# Shaping a nanobody against a Citrobacter phosphoesterase

The target was a DHH family phosphoesterase from Citrobacter.

Target sequence: MIYVIGHLNPDSDAICTAMMTARWLTLRGQEAVAFRTGEANRETQFIFAQAGLPIPERLSVPLTDRDVWLVDFTEPVQGPDSLAQSNVVGIIDHHRLGGLITRLPPEVWVKPVGSSATLLWQLMTDAIRKQLSPAEATLLLG

Starting nanobody: DVQLQASGGGSVQAGGSLRLSCVASQNIFSKYLAGWYRQVPGSQRERVALIDYIFTYYAGSVEGRFTISRDNAKNSIYLQMNNLKPEDSAVYYCRALSVEEYWGQGTQVTVSS

Here is the predicted structure of the unmutated complex.
């Protein structure tokens, strides 16, 4: 199981991209679950309410020895303290690279685009895109 | 601690039907990804079907023949298996993904030609 998280003090890009990265990984054959690392702001609450989707639950366990996919950040200080003891297996981001050190080579997608959600949409095959609900496609546009 | 109990396996002839059930000890299926996997001895577990609040997925080999469903009032998920084939013979496991990962003990399905 892969834990998909965005940065602390998450914005809508972090939470939406975490949820949709978990879906993308699941459709690729790697079961994944998204968690938020802080409170959802009013913009994020509005986006999920409009889509009719529940916001990801707050991460309630340490990431120690868990497989983790990061979205919207690569600086270790932007994540939970236990991130340093995790196994980062993947990254989707649109920011400059940080000082993250991984146990093994992760799958890394970093491009200078407007959001991590945009990058995720570009990574999806047509087959995966067709399996998304209209509500999920809406999260990627937010 | 969450426990999953899978049941409903058995022996049937090709073309037959079975319904698998998985009951959770707590309300876990209402929010999180859950599903059915199968394993033939000497092989890795393979995904059969997944469900959450908005999404269903089926492996190509079972699409159109199997239907996953959920009853949140009973803390249960189900797998309706129709038009069974010998290659569907396996141990079937239910799985729930929340903050932790939970597996049921398997239920054997045997399809004779």

All structures and outcomes below were predicted by computation, and none was checked by experiment.

## CDR1 and CDR3

Step 1 changed binder tyrosine 32 to glycine and serine 98 to histidine (numbering each chain sequentially). Tyr32 lay against target Val33 and Glu57, hydrogen bonding to the latter, while Ser98 only grazed the target. Predicted binding was essentially unchanged, and the starting design remained the parent sequence. Gly32 made no lasting contact and binder Lys31 lost its salt bridge to target Glu57, but His98 hydrogen bonded to that glutamate, perhaps compensating.

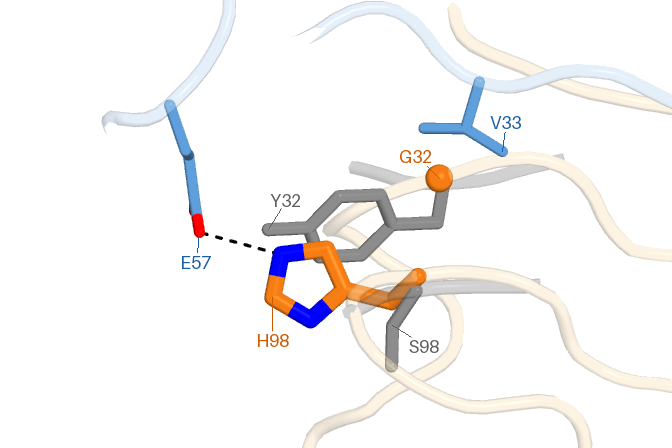
Tyrosine 32 to glycine and serine 98 to histidine, with old side chains gray, new ones orange, and target Val33 and Glu57 blue. In every panel, a dashed line is a polar contact in that particular model; a bond that most other predictions lack is treated as absent in the text.

Step 2 changed binder leucine 97, which rested against target Met1 and Glu31, to threonine. The calculation strongly disfavored the edit. No reliable binding mode emerged, suggesting that this parent sequence depended on leucine's nonpolar bulk.

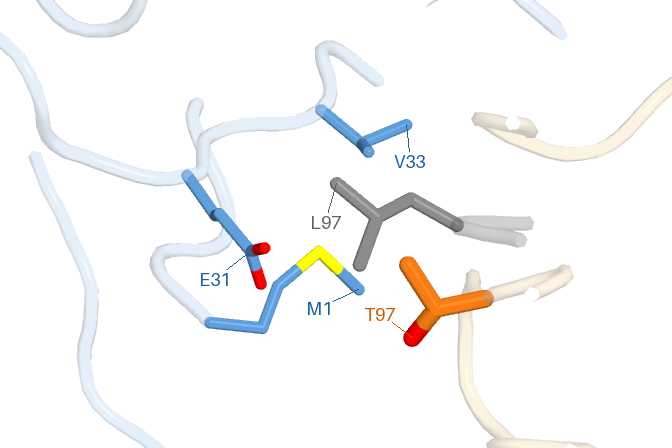
Leucine 97 to threonine, beside target Met1, Glu31 and Val33.

Step 3 changed binder serine 98, in light contact with target Met1, Val33 and Phe35, to alanine. Expected affinity held steady, and the edit was not kept. Alanine brushed the same residues, so the hydroxyl probably contributed little.

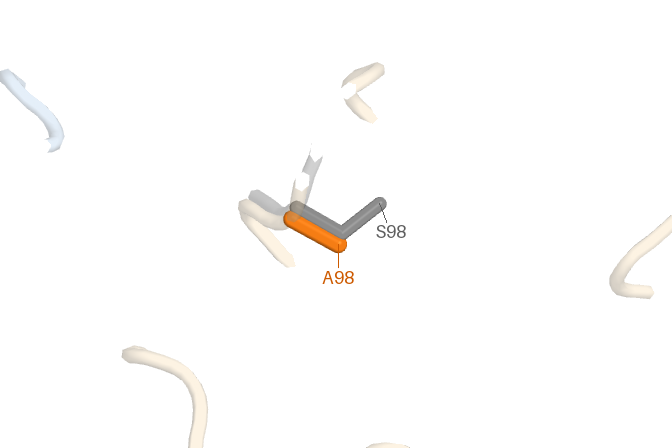
Serine 98 to alanine in the binder.

Step 4 combined binder lysine 31 to serine with leucine 97 to threonine. Lys31 had formed a salt bridge with target Glu57, and Leu97 had touched target Met1 and Glu31. The pair was predicted to diminish binding greatly and gave no dependable structure. The threonine edit had done as much alone, leaving the role of Lys31 unresolved.

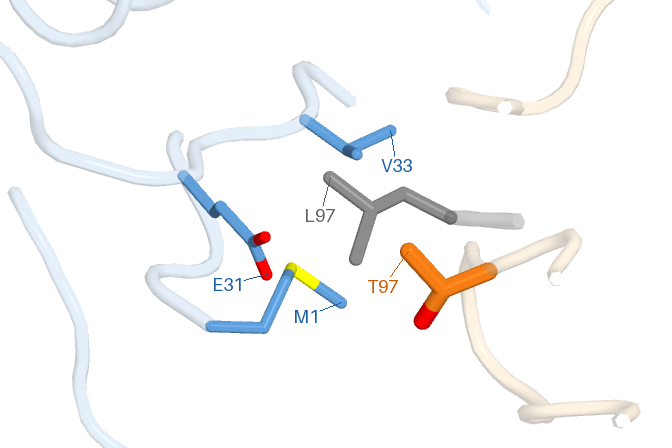
Leucine 97 to threonine, with target Met1, Glu31 and Val33.

Step 5 changed binder leucine 97 to glutamate, again at the contact with target Met1 and Glu31. This was expected to reduce affinity sharply. The complex could not be modelled confidently; plausibly, a carboxylate suited neither the nonpolar methionine nor the like-charged glutamate.

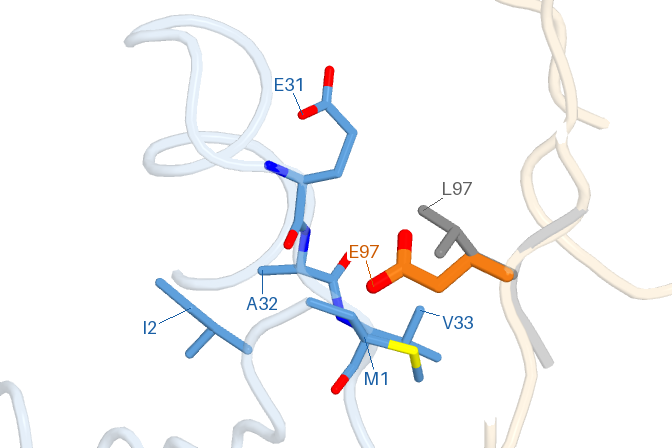
Leucine 97 to glutamate, overlaid on the parent sequence's pose near target Met1, Glu31 and Val33.

## CDR2 and CDR3

Step 6 changed binder leucine 50 to arginine and tyrosine 53 to histidine. Leu50 skimmed target Thr26 and Glu31, whereas Tyr53 sat on target Met19, Leu53 and Pro54. The combination was heavily disfavored by the calculation, and its contacts were too uncertain to read. Histidine may have covered that hydrophobic patch poorly, or arginine may have been hard to accommodate.

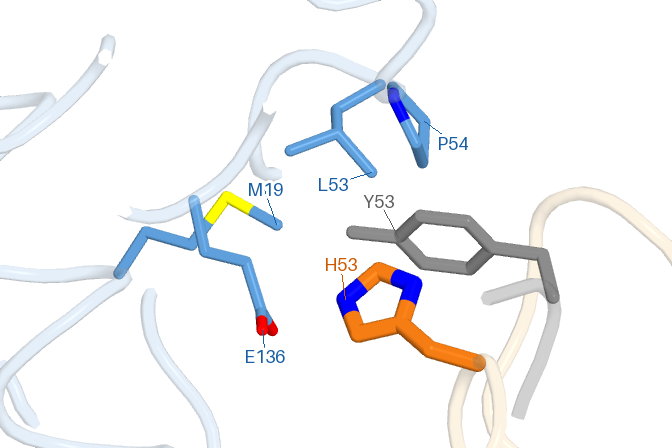
Tyrosine 53 to histidine, among target Met19, Leu53, Pro54 and Glu136.

Step 7 changed binder tyrosine 53 to phenylalanine, on that same patch. The calculation showed no real preference, so the parent sequence stayed. Phe53 still met target Leu53 and Pro54, though not Met19, suggesting that the ring mattered more than the hydroxyl in this pose.

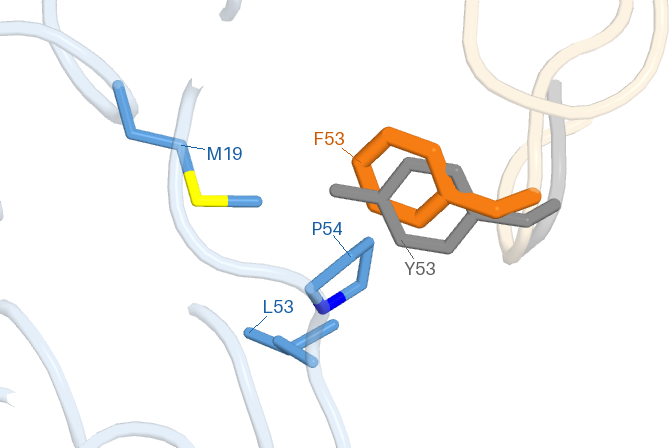
Tyrosine 53 to phenylalanine, with target Met19, Leu53 and Pro54.

Step 8 changed binder aspartate 52 to isoleucine and leucine 97 to phenylalanine. Asp52 had formed a salt bridge with target Arg23, while Leu97 leaned on target Met1 and Glu31. Together the edits were predicted to diminish binding, and they were dropped. The nanobody shifted, placing Ile52 against target Thr26 and Phe97 against target Met1 and Tyr3. Binder Tyr53 left target Leu53 and Pro54, a possible cost that could not be assigned to either edit.

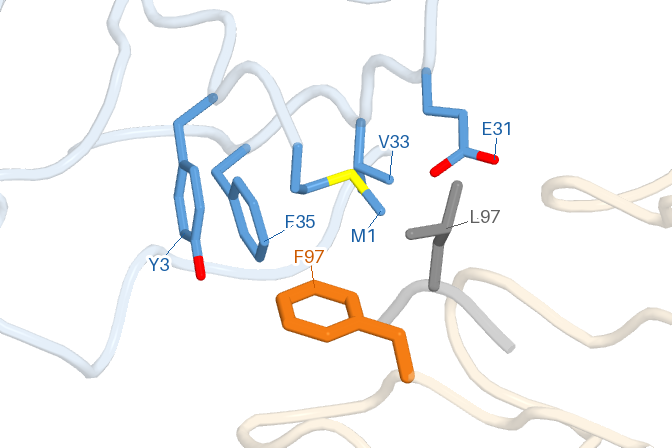
Leucine 97 to phenylalanine, near target Met1, Tyr3 and Glu31.

Step 9 changed binder valine 99 to phenylalanine and glutamate 101 to leucine. Val99 nestled against target Phe35 and Val61, its backbone hydrogen bonding to target Tyr3, and Glu101 touched target Met1. A large reduction in affinity was expected. No trustworthy pose was found; crowding by the larger ring was one possibility, but neither edit was tested alone.

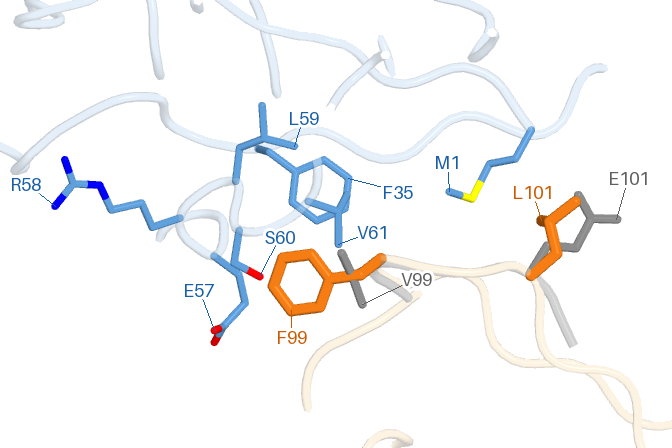
Valine 99 to phenylalanine and glutamate 101 to leucine, near target Met1, Phe35 and Val61.

Step 10 changed binder aspartate 52 to valine and isoleucine 54 to threonine. Asp52 had paired with target Arg23, and Ile54 had contacted target Leu53 and Ser133. The calculation favored this variant, which became the parent sequence. In a shifted pose, Val52 met target Val33 and Thr54 met target Pro54. Binder Tyr53 also gained target Val33 and, unlike in step 8, kept Pro54. Nonpolar packing may have outweighed the lost salt bridge, although credit belonged to the pair.

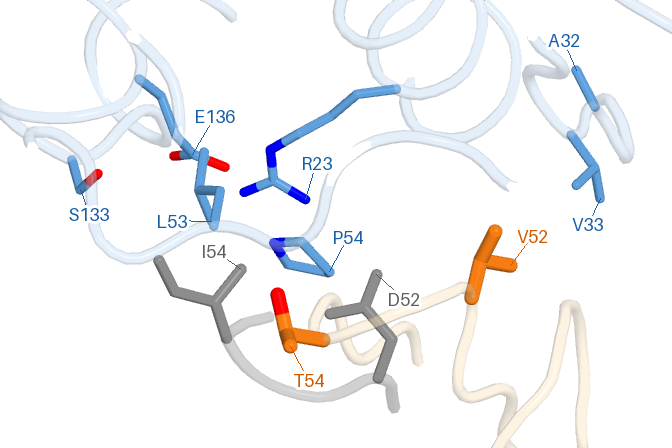
Aspartate 52 to valine and isoleucine 54 to threonine, with target Arg23, Val33, Leu53 and Pro54.

Step 11 changed binder leucine 50 to alanine and phenylalanine 55 to tyrosine. Leu50 hardly reached target Thr26 and Glu31, but Phe55 now sat among target Met19, Arg23, Leu53 and Glu136. Binding was predicted to diminish steeply, with no credible arrangement of the complex. The added hydroxyl might have fitted poorly, or trimming Leu50 might have removed support for the loop.

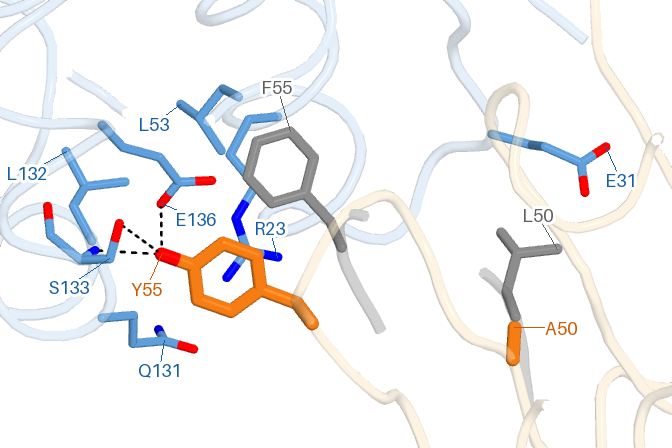
Leucine 50 to alanine and phenylalanine 55 to tyrosine, near target Arg23, Glu31, Leu53 and Glu136.

Step 12 changed binder tyrosine 57 to lysine and leucine 97 to isoleucine. Tyr57 hydrogen bonded to target Arg23 and lay across Thr26 and Leu27 of the same helix, while Leu97 touched target Met1. The edits were strongly disfavored by the calculation, and no reliable contacts emerged. Repulsion between lysine and target Arg23 was plausible, though isoleucine could also have contributed.

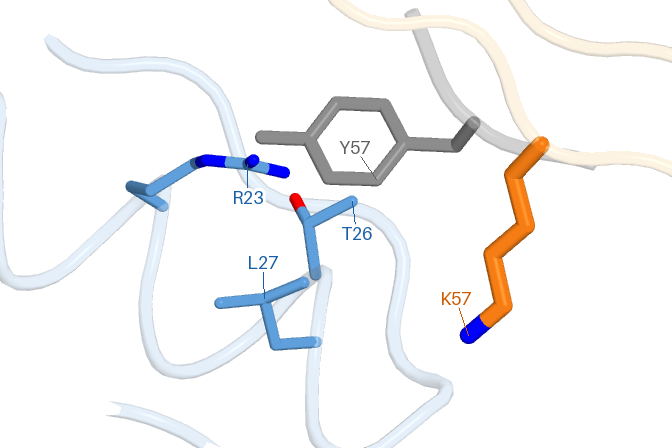
Tyrosine 57 to lysine, beside target Arg23, Thr26 and Leu27.

Step 13 changed binder leucine 97 to threonine and valine 99 to proline. Leu97 contacted target Met1, and Val99 by now only brushed target Ser60 and Val61. The pair was expected to enhance affinity and was carried forward. Thr97 retained the methionine contact, while Pro99 settled against target Val61 and Arg66. Proline may have stiffened the loop in a useful shape. Because threonine had fared so poorly in steps 2 and 4, its acceptance here probably depended on the proline, the shifted pose, or both.

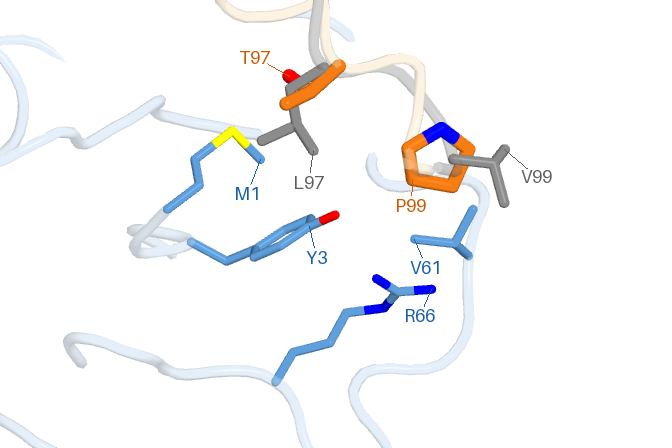
Leucine 97 to threonine and valine 99 to proline, with the old binder overlaid on the new pose near target Met1, Tyr3, Val61 and Arg66.

## The aromatic residues of CDR1 and CDR2

Step 14 changed binder tyrosine 32, now lying against target Met1, Tyr3 and Phe35, to glycine. The edit was predicted to boost binding and joined the parent sequence. Gly32 scarcely reached target Val33, but binder Leu33 gained contact with that valine, binder Tyr37 packed against target Glu31, and binder Arg47 hydrogen bonded to the backbone of target Gly29. Removing the ring may have let these residues seat better. In step 1, with another parent sequence and an accompanying edit, it had brought no gain.

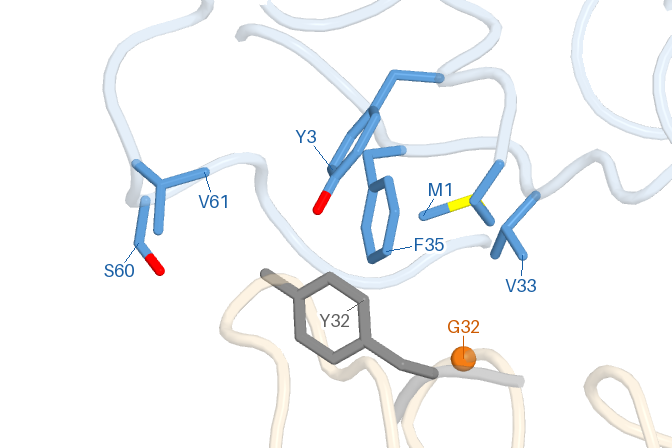
Tyrosine 32 to glycine, near target Met1, Tyr3, Val33 and Phe35.

Step 15 changed binder tyrosine 53 to tryptophan and tyrosine 57 to asparagine. Tyr53 touched target Met19, Val33, Pro54 and Pro56 and hydrogen bonded to the target backbone at Ala34 and Glu57; Tyr57 still engaged target Arg23, Thr26 and Leu27. The edits were expected to reduce affinity greatly and were discarded. Trp53 lost the hydrogen bonds and the Val33 contact, and Asn57 merely grazed Thr26. Losses at either site could have explained the result.

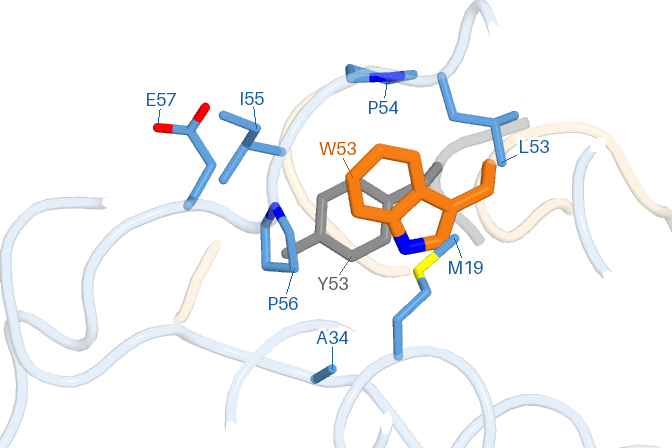
Tyrosine 53 to tryptophan, with target Met19, Ala34, Pro54, Pro56 and Glu57.

## The whole interface

The best design came from step 14 and was strongly favored by the calculation over the start. It carried tyrosine 32 to glycine, aspartate 52 to valine, isoleucine 54 to threonine, leucine 97 to threonine and valine 99 to proline, and its interface was predicted with confidence.

Final sequence: DVQLQASGGGSVQAGGSLRLSCVASQNIFSKGLAGWYRQVPGSQRERVALIVYTFTYYAGSVEGRFTISRDNAKNSIYLQMNNLKPEDSAVYYCRATSPEEYWGQGTQVTVSS

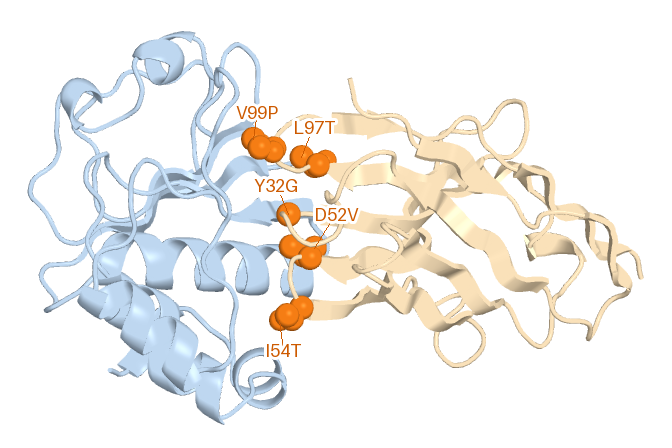
The final complex, with the target pale blue, the binder pale orange and the side chains that differ from the start as orange spheres.

The predictions favored an aromatic CDR2: Tyr53 on target Met19, Val33 and Pro54 with hydrogen bonds to the nearby backbone, Phe55 against target Met19 and Leu53, and Tyr57 along target Arg23, Thr26 and Leu27. Compact Val52 and Thr54 completed that surface. In the binder framework and CDR3, Tyr37 and Arg95 offered target Glu31 a hydrogen bond and a positive charge, although neither was edited.

The calculation also preferred binder Pro99 near target Phe35 and Val61, paired with Thr97 on target Met1, and in that setting glycine at binder position 32. It argued against glutamate at binder position 97, and against threonine there in the starting background. Less certainly, because those edits came in pairs, it warned against positive charge at binder positions 50 and 57, a large ring at 99, and disturbing the final CDR2 aromatics.